Biochemist: The target is an ABM domain-containing protein from Bacillales: MTNLVNNAILKAKAGHEEQLKAELVKMLEPSRNESGCIQYTLHESIEPGVFVFYEIWEDEAALEFHMNTPHFKSYRENIASLVDSREAFRLHKVEQ

The starting nanobody, numbered sequentially along its chain, is: QVQLVETGGGLVQPGGSLRLSCTASGFTVYKHGMNWVRQAPGKGLEWLSRIFGHTDITKYADSVKGRFTISRDNAKNTLYLQMNSLQPDDTAVYFCARRGAPGPGRIEGLASWGQGTQVTVSS

Computed backbone of the complex, before any changes:
């Protein structure tokens, strides 16, 4: 199997940008400590209020485990009132 | 049958170097997350390093970063740990282990373990 890339894109509700960012930052260390996590990086867009998680997982089972952790569930609950939208895409790297 | 056999331990003086080997049978090392873990006398398990399956990406514990290097030789189906600048605090039994099921931490979900090799750093 190949490594799995996941991008999660979050748009904050107006006025909730800093609150959303604070919640997203809490995900970094617990996710990076998961045994199947190769990379877990949070980016803030130059467009205000848009954030992207860039994630690389060893395999699909690692991402499925991540989505069932207590820290993942807490984050989804805590951001529900802070976001306009959240989308996630499971991706494979396109090689040259 | 999955087996991991560590070799290369021994007695070394402070500041010295040692290379541990972990020869695998029953599976292909390249296809799995492979790890080094140690247990010092009277202490719990300490995760040291991982090389991920299907890639050369590595991670290290802060305690060994810059001194230890994990690598593998796919032709020999062997994992290595190069240990430099060894100090008495590095005295431990060193284990290699394969990632099994995903887990919440770096040691949880490690499955197949070797029996360990002793490293003693003494002046």
């Amino acid at each position: 199997m190949t490594n799995l890339v996941n991008n999660a894109i979050l748009k904050a509700k107006a006025g909730h940008e800093e609150q959303l960012k604070a919640e997203l930052v809490k995900m970094l260390e617990p996710s990076r400590n998961e045994s199947g996590c190769i990379q877990y990086t949070l980016h803030e867009s130059i467009e205000p209020g848009v954030f992207v998680f860039y994630e690389i997982w060893e395999d699909e089972a690692a991402l499925e485990f991540h989505m069932n952790t207590p820290h993942f569930k807490s984050y989804r609950e805590n951001i529900a009132s802070l976001v306009d939208s959240r989308e996630a895409f499971r991706l494979h790297k396109v090689e040259q | 049958q999955v087996q991991l056999v560590e070799t290369g331990g021994g007695l070394v003086q402070p500041g010295g170097s040692l290379r541990l080997s972990c020869t695998a049978s029953g599976f292909t090392v390249y296809k799995h997350g492979m790890n080094w873990v140690r247990q010092a006398p009277g202490k719990g398990l300490e995760w040291l390093s991982r090389i991920f399956g299907h890639t050369d990406i590595t991670k290290y514990a802060d305690s060994v970063k810059g001194r230890f290097t994990i690598s593998r030789d796919n032709a020999k189906n062997t994992l290595y740990l190069q240990m430099n600048s060894l100090q008495p605090d590095d005295t431990a039994v060193y284990f290699c282990a394969r990632r099994g099921a995903p887990g919440p931490g770096r040691i949880e979900g490690l499955a197949s373990w070797g029996q360990g090799t002793q490293v003693t750093v003494s002046s």

Structural biologist: All structures and binding effects here are computed estimates, with no experimental test behind them.

Biochemist: What happens with H54Y, K59I and P102V?

Structural biologist: The binder's His54 hydrogen-bonds to the backbone of target Met1, and Lys59 to that of target Cys37, while Pro102 rests against the target's helical Ala61, Ala62 and Phe65. Predicted affinity decreases. No reliable pose emerges, so the cause is unclear, although isoleucine cannot supply lysine's side-chain hydrogen bond.

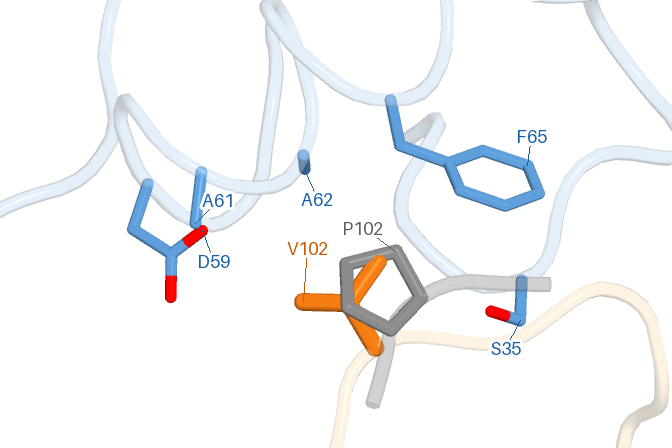
P102V is shown near target Ala61, Ala62 and Phe65, with the old side chain gray, the new one orange and target residues blue. Dashes in these pictures mark polar contacts in a single prediction; the text follows the consensus of the predictions, so the two can differ.

Biochemist: And H54Y paired with P102G?

Structural biologist: These alter the same contacts with target Met1 and the helix. The calculation favors the pair, which becomes the baseline. Tyr54 lies against target Met1 and Thr2, Gly102 only grazes the target, and binder Arg99 gains contact with target Gly36. The larger ring may cover the target's N-terminus better, or glycine may let CDR3 settle differently.

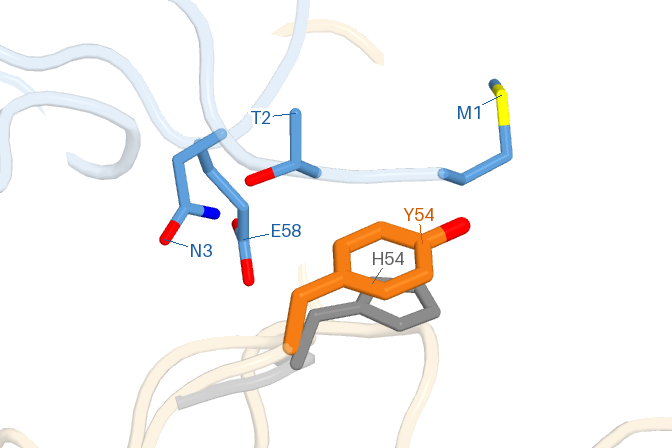
H54Y is shown with target Met1, Thr2, Asn3 and Glu58.

Biochemist: From that baseline, what about G53K and G105N?

Structural biologist: The backbone of Gly53 hydrogen-bonds to target Asn3 and Glu58, and Gly105 brushes target Asn33 and Ser35. This step is predicted to be very damaging. Losing two glycines could restrict the loops, but there is no dependable structure to show which replacement matters.

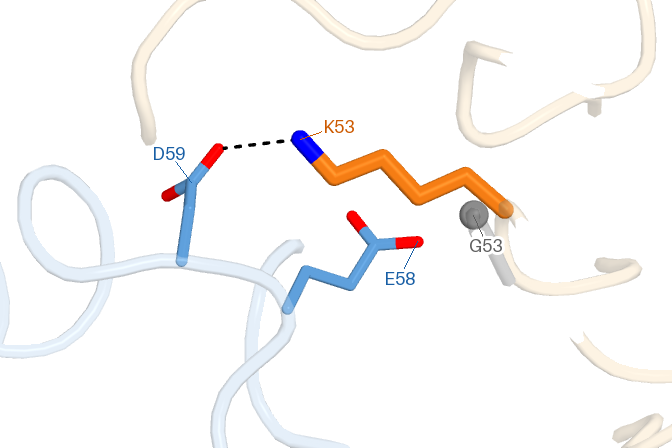
G53K appears beside target Glu58 and Asp59.

Biochemist: How do G33L, F52R and R106M fare?

Structural biologist: Gly33 in CDR1 bonds through its backbone to target Glu58, Phe52 covers target Cys37, Ile38 and Glu58, and Arg106 just reaches target Asn33. Predicted affinity decreases sharply, and the binder cannot be placed with confidence. Crowding at position 33 and lost aromatic packing are both plausible causes.

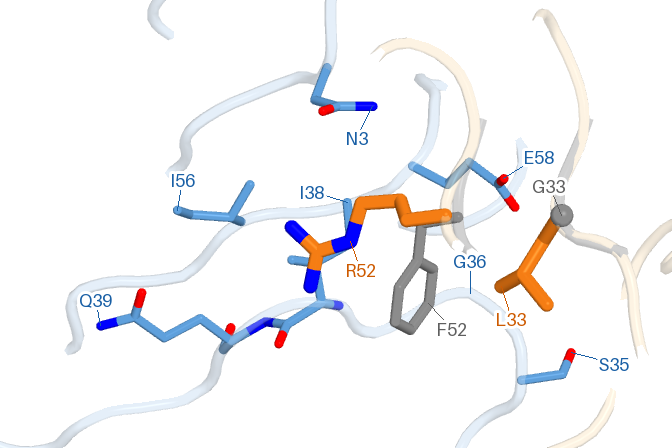
F52R and G33L are overlaid on the earlier design's pose, near target Gly36, Ile38 and Glu58.

Biochemist: What about G33N with G102I?

Structural biologist: Gly33 holds that bond to target Glu58, while Gly102 lightly touches target Ser35 and Phe65. The calculation disfavors the pair. The new contacts are uncertain, but either site may lack room for the added side chain.

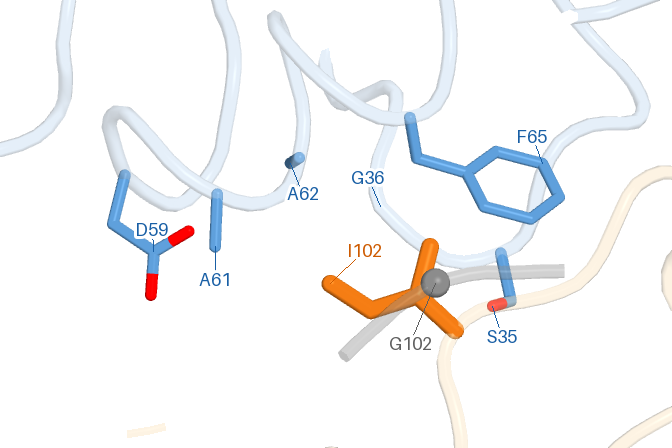
G102I is drawn among target Ser35, Asp59, Ala62 and Phe65.

Biochemist: Next come V29F, T55S and G105N.

Structural biologist: Val29 has no stable target contact, Thr55 skims target Asn3 and Ile38, and Gly105 skims target Asn33 and Ser35. This step is predicted to be advantageous, and all three replacements enter the baseline. Ser55 now hydrogen-bonds to target Asn3, whereas Phe29 and Asn105 make little or no contact. The smaller serine may orient its hydroxyl more easily, though its contribution is not isolated.

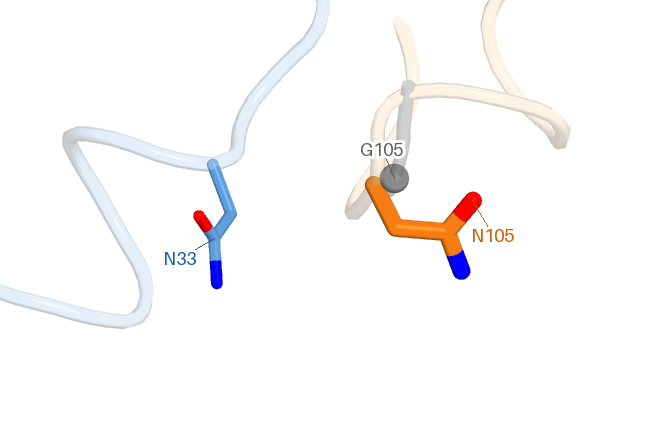
G105N is shown next to target Asn33.

Biochemist: What do G53K, I57D and R106D do?

Structural biologist: Gly53 bonds to target Asn3 and Glu58, Ile57 leans on Ile38 in a target strand, and Arg106 in this baseline hydrogen-bonds to target Asn33. The combination is strongly disfavored and yields no trustworthy pose. One suspect is Asp57, since a carboxylate is a poor partner for a hydrophobic side chain.

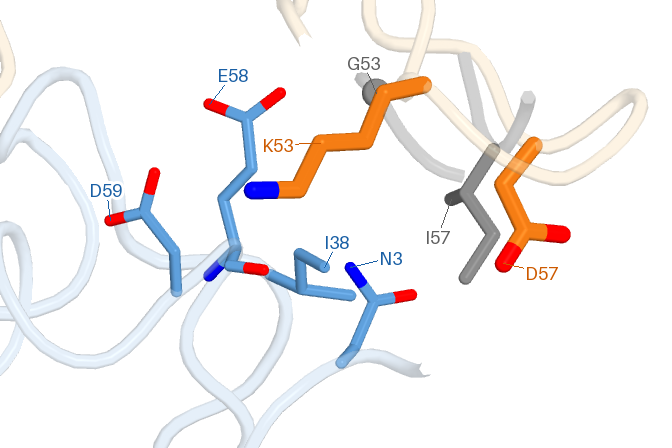
G53K and I57D are superimposed on the earlier design's pose, with target Asn3, Ile38, Glu58 and Asp59.

Biochemist: Suppose G53K and I57D come with D56G instead?

Structural biologist: Gly53 and Ile57 start with those same contacts, and binder Asp56 has no lasting one. Predicted affinity decreases greatly. Lys53 forms a salt bridge with target Asp59, but the backbone bond to target Asn3 is gone, and Asp57 hardly reaches target Ile38. The lost contacts may outweigh the new charge pair.

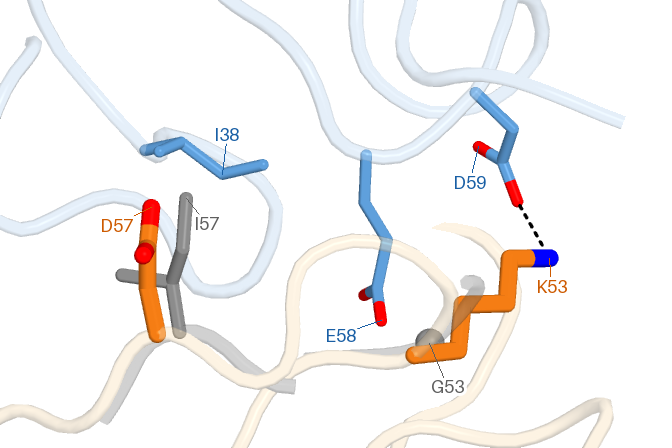
G53K and I57D appear with target Ile38, Glu58 and Asp59.

Biochemist: And H32V, S55T and R99L?

Structural biologist: His32 grazes target Glu58, and Ser55 bonds to target Asn3. Arg99 lies along target Ser35 and Gly36 and forms salt bridges with target Glu58 and Asp59. The step is predicted to be severely damaging. No convincing complex results, but leucine cannot pair with those acids, which offers a likely explanation.

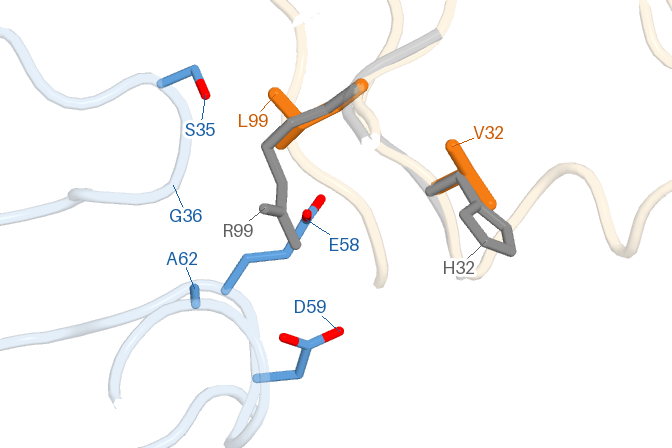
R99L and H32V are shown around target Ser35, Gly36, Glu58 and Asp59.

Biochemist: What follows from F52Y, Y54L and K59F, all in CDR2?

Structural biologist: Phe52 sits on target Gly36, Cys37, Ile38 and Glu58, and Tyr54 on target Met1. Lys59 bonds to the target backbone at Cys37 and Ile38. The calculation strongly disfavors this set, leaving the pose unresolved. Phe59 cannot make those bonds, and the extra hydroxyl at position 52 may fit poorly.

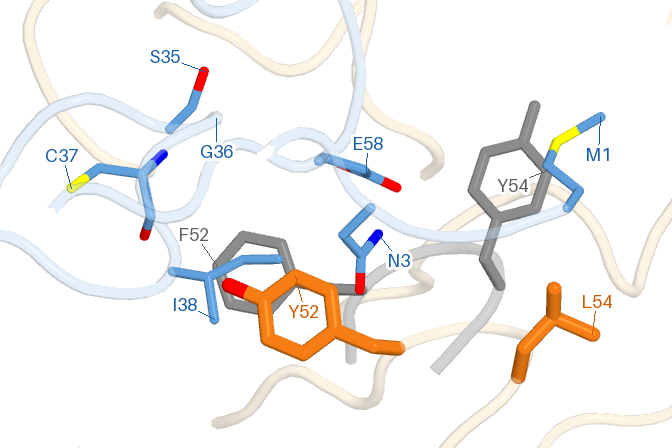
F52Y and Y54L are drawn with target Met1, Cys37, Ile38 and Glu58.

Biochemist: What if Y54H and G102P restore the starting residues, alongside R106L?

Structural biologist: Tyr54 contacts target Met1, Gly102 brushes target Ser35 and Phe65, and Arg106 bonds to target Asn33. There is a large decrease in predicted affinity, with no reliable geometry. Undoing the earlier favorable pair probably contributes, and leucine also gives up arginine's hydrogen bonding.

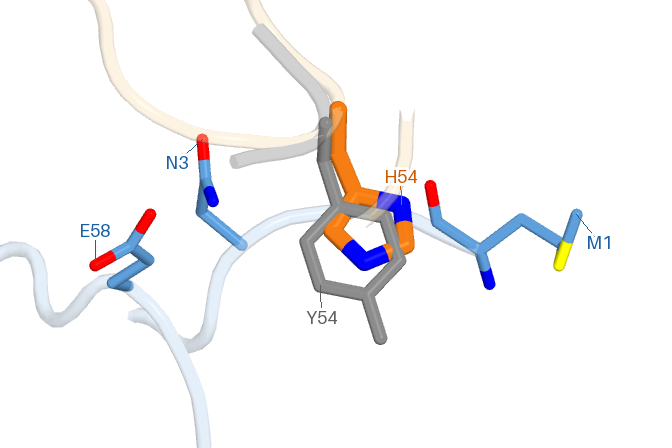
Y54H appears near target Met1, Asn3 and Glu58.

Biochemist: How about G33V, Y54T and P104R?

Structural biologist: Gly33 bonds to target Glu58, Tyr54 meets target Met1, and Pro104 rests on target Phe65. Together the replacements are predicted to be highly damaging. The binder's placement is uncertain, but branched valine might crowd the backbone bond, while the other two remove rings used for packing.

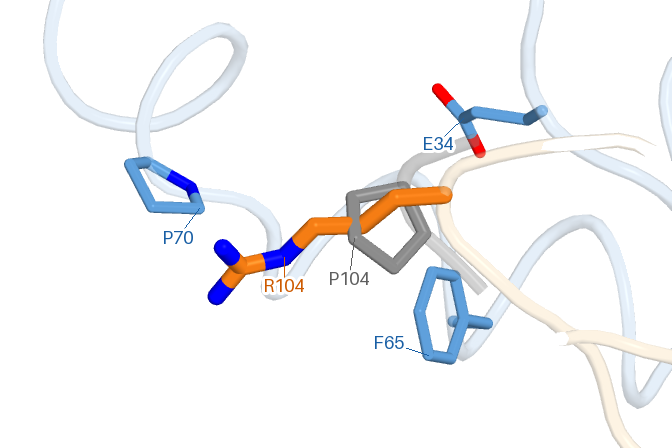
P104R is shown with target Glu34, Phe65 and Pro70.

Biochemist: And R50P, G102E and G109K?

Structural biologist: Arg50 lies against target Ser35, which both glycines touch lightly. Predicted affinity decreases steeply. Without a credible pose, I can only suggest that proline distorts the strand leading into CDR2, or that glutamate is repelled by the target's acidic patch.

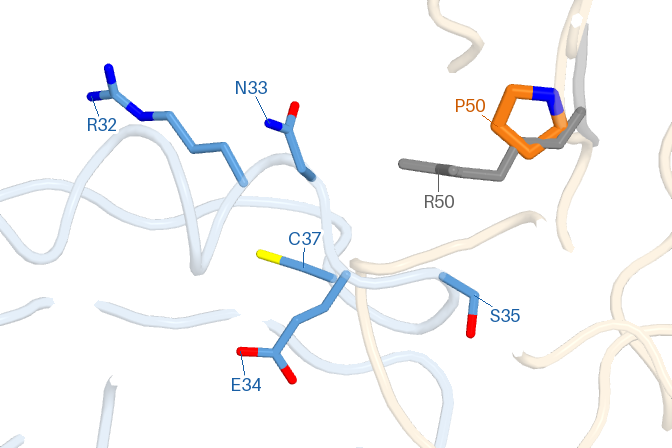
R50P is laid onto the earlier design's pose, beside target Asn33, Glu34 and Ser35.

Biochemist: What is the result of T28P, G53K and R106D?

Structural biologist: Thr28 makes no persistent contact, Gly53 bonds to target Asn3 and Glu58, and Arg106 bonds to target Asn33. Predicted affinity increases, making this the baseline. Lys53 keeps both backbone bonds and adds packing and a salt bridge to target Asp59. Pro28 has no steady contact, Asp106 only grazes target Asn33, and binder Lys59 loses its hold on target Ile38.

Lysine plausibly suits the acidic patch, yet it also appears in three strongly disfavored steps, so context matters. One of those differs only in carrying I57D instead of T28P, suggesting that losing Ile57 is costly, that Pro28 helps, or both.

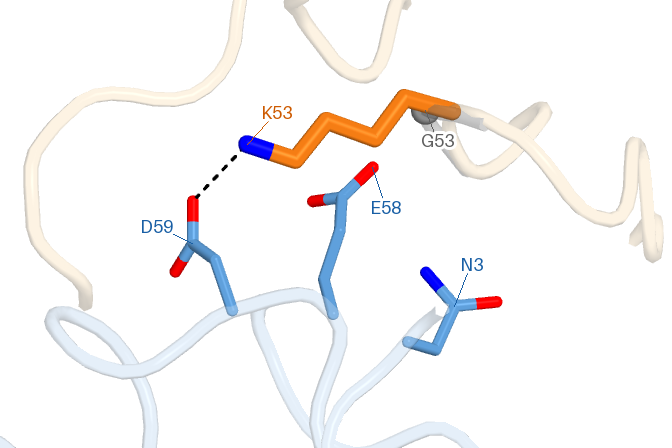
G53K is drawn with target Asn3, Glu58 and Asp59.

Biochemist: From there, what about Y54H, I57Y and G102P?

Structural biologist: Tyr54 covers target Met1 and Thr2, Ile57 meets target Ile38, and Gly102 makes only glancing contact. The calculation disfavors this step. His54 keeps the same partners, Tyr57 additionally reaches target Ile56, and Pro102 regains the helix. However, binder Gly33 and Lys53 lose their backbone bonds to target Glu58, and Arg99 leaves target Gly36. The added packing may come at the expense of the central fit.

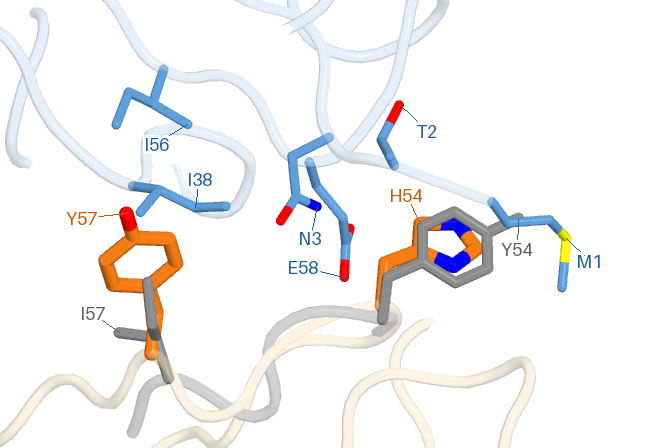
Y54H and I57Y appear with target Met1, Thr2, Ile38 and Ile56.

Biochemist: How do R50Y, R99L and G102W turn out?

Structural biologist: Arg50 bonds to the backbone of target Ser35, Arg99 pairs with target Glu58 and Asp59, and Gly102 skims target Ser35 and Phe65. This is predicted to be very damaging, and no clear pose is found. Losing both arginines' polar contacts could explain it, as could tryptophan's bulk.

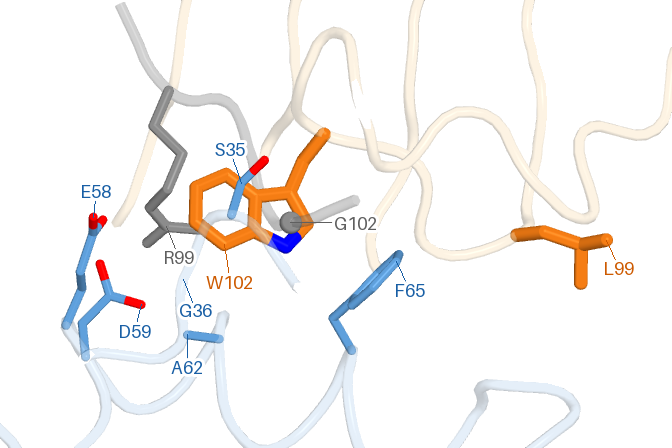
G102W and R99L are shown among target Ser35, Glu58, Asp59 and Phe65.

Biochemist: What about I51N, Y54E and P104Y?

Structural biologist: Ile51 just touches target Glu58, Tyr54 lies on target Met1 and Thr2, and Pro104 on target Phe65. Predicted affinity decreases markedly. Tyr104 extends to target Thr69 and Pro70, but Glu54 scarcely contacts the N-terminus and Asn51 has no stable partner. Binder Lys53 trades its backbone bonds for others, and Phe52 leaves target Gly36. CDR2 may shift when its hydrophobic and aromatic residues are replaced.

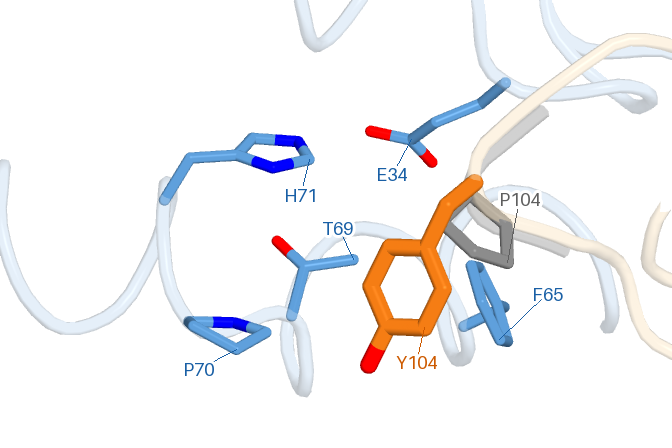
P104Y is drawn near target Phe65, Thr69 and Pro70.

Biochemist: And I51R, G102K and P104K?

Structural biologist: Ile51 and Gly102 touch the target only lightly, while Pro104 sits against target Phe65. The calculation heavily disfavors the trio. Lys102 forms salt bridges with target Glu58 and Asp59, Lys104 still meets target Phe65, and Arg99 gains bonds to target Ser35. Yet Gly33 loses its bond to target Glu58, and Phe52 leaves target Gly36 and Cys37. The new charge pairs apparently cannot compensate, and Arg51, with no steady target contact, may disturb the nanobody's own packing.

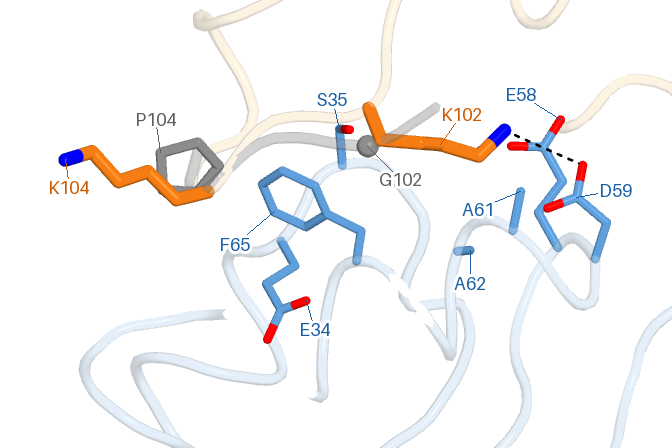
G102K and P104K appear with target Glu58, Asp59, Ala62 and Phe65.

Biochemist: What happens with K53L, K59D and G102W?

Structural biologist: Lys53 pairs with target Asp59, binder Lys59 grazes target Arg32, and Gly102 brushes target Ser35 and Phe65. Predicted affinity decreases greatly, and the new contacts cannot be assigned. Removing positive charge against an acidic site may contribute, along with crowding at position 102.

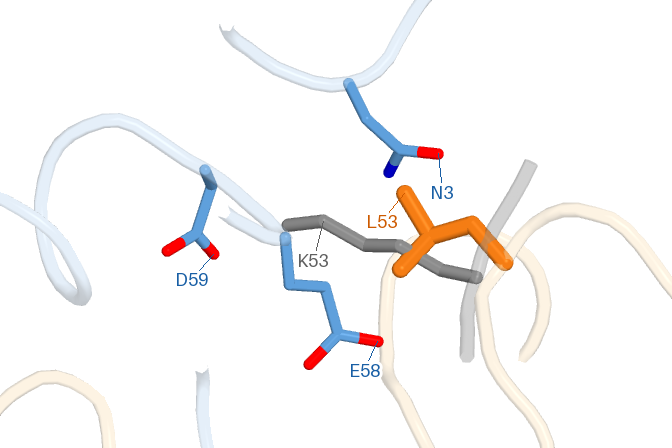
K53L is overlaid on the earlier design's pose, near target Asn3, Glu58 and Asp59.

Biochemist: Which design comes out best overall?

Structural biologist: It carries T28P, V29F, G53K, H54Y, T55S, P102G, G105N and R106D: QVQLVETGGGLVQPGGSLRLSCTASGFPFYKHGMNWVRQAPGKGLEWLSRIFKYSDITKYADSVKGRFTISRDNAKNTLYLQMNSLQPDDTAVYFCARRGAGGPNDIEGLASWGQGTQVTVSS

Its predicted affinity is far above that of the start, and its modeled interface is moderately confident.

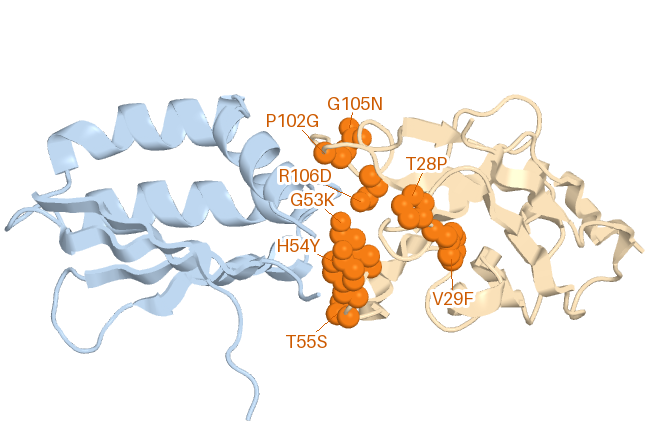
The whole final complex shows the target in pale blue and the binder in pale orange, with side chains that differ from the start as orange spheres.

Biochemist: So what does this target want from a binder?

Structural biologist: The predictions favor positive side chains at binder positions 99 and, in the right context, 53, facing target Glu58 and Asp59. They also favor keeping the backbone bonds from binder Gly33 and Lys53 to target Glu58. Along the target stretch from Ser35 to Ile38, the binder uses aromatic Phe52 and hydrophobic Ile57 for packing, with hydrogen bonds from Arg50 and the Gly103 backbone. An aromatic ring at binder position 54 and a small hydroxyl side chain at 55 suit the target's N-terminus, while compact Pro104 meets target Phe65.

The calculations disfavor combinations that enlarge binder Gly33 or Gly102, put acids at 54 or 57, or remove Arg99. Because the replacements come in groups, these individual preferences remain inferences. Extra packing or salt bridges are not favored here when the backbone bonds to target Glu58 are lost in exchange.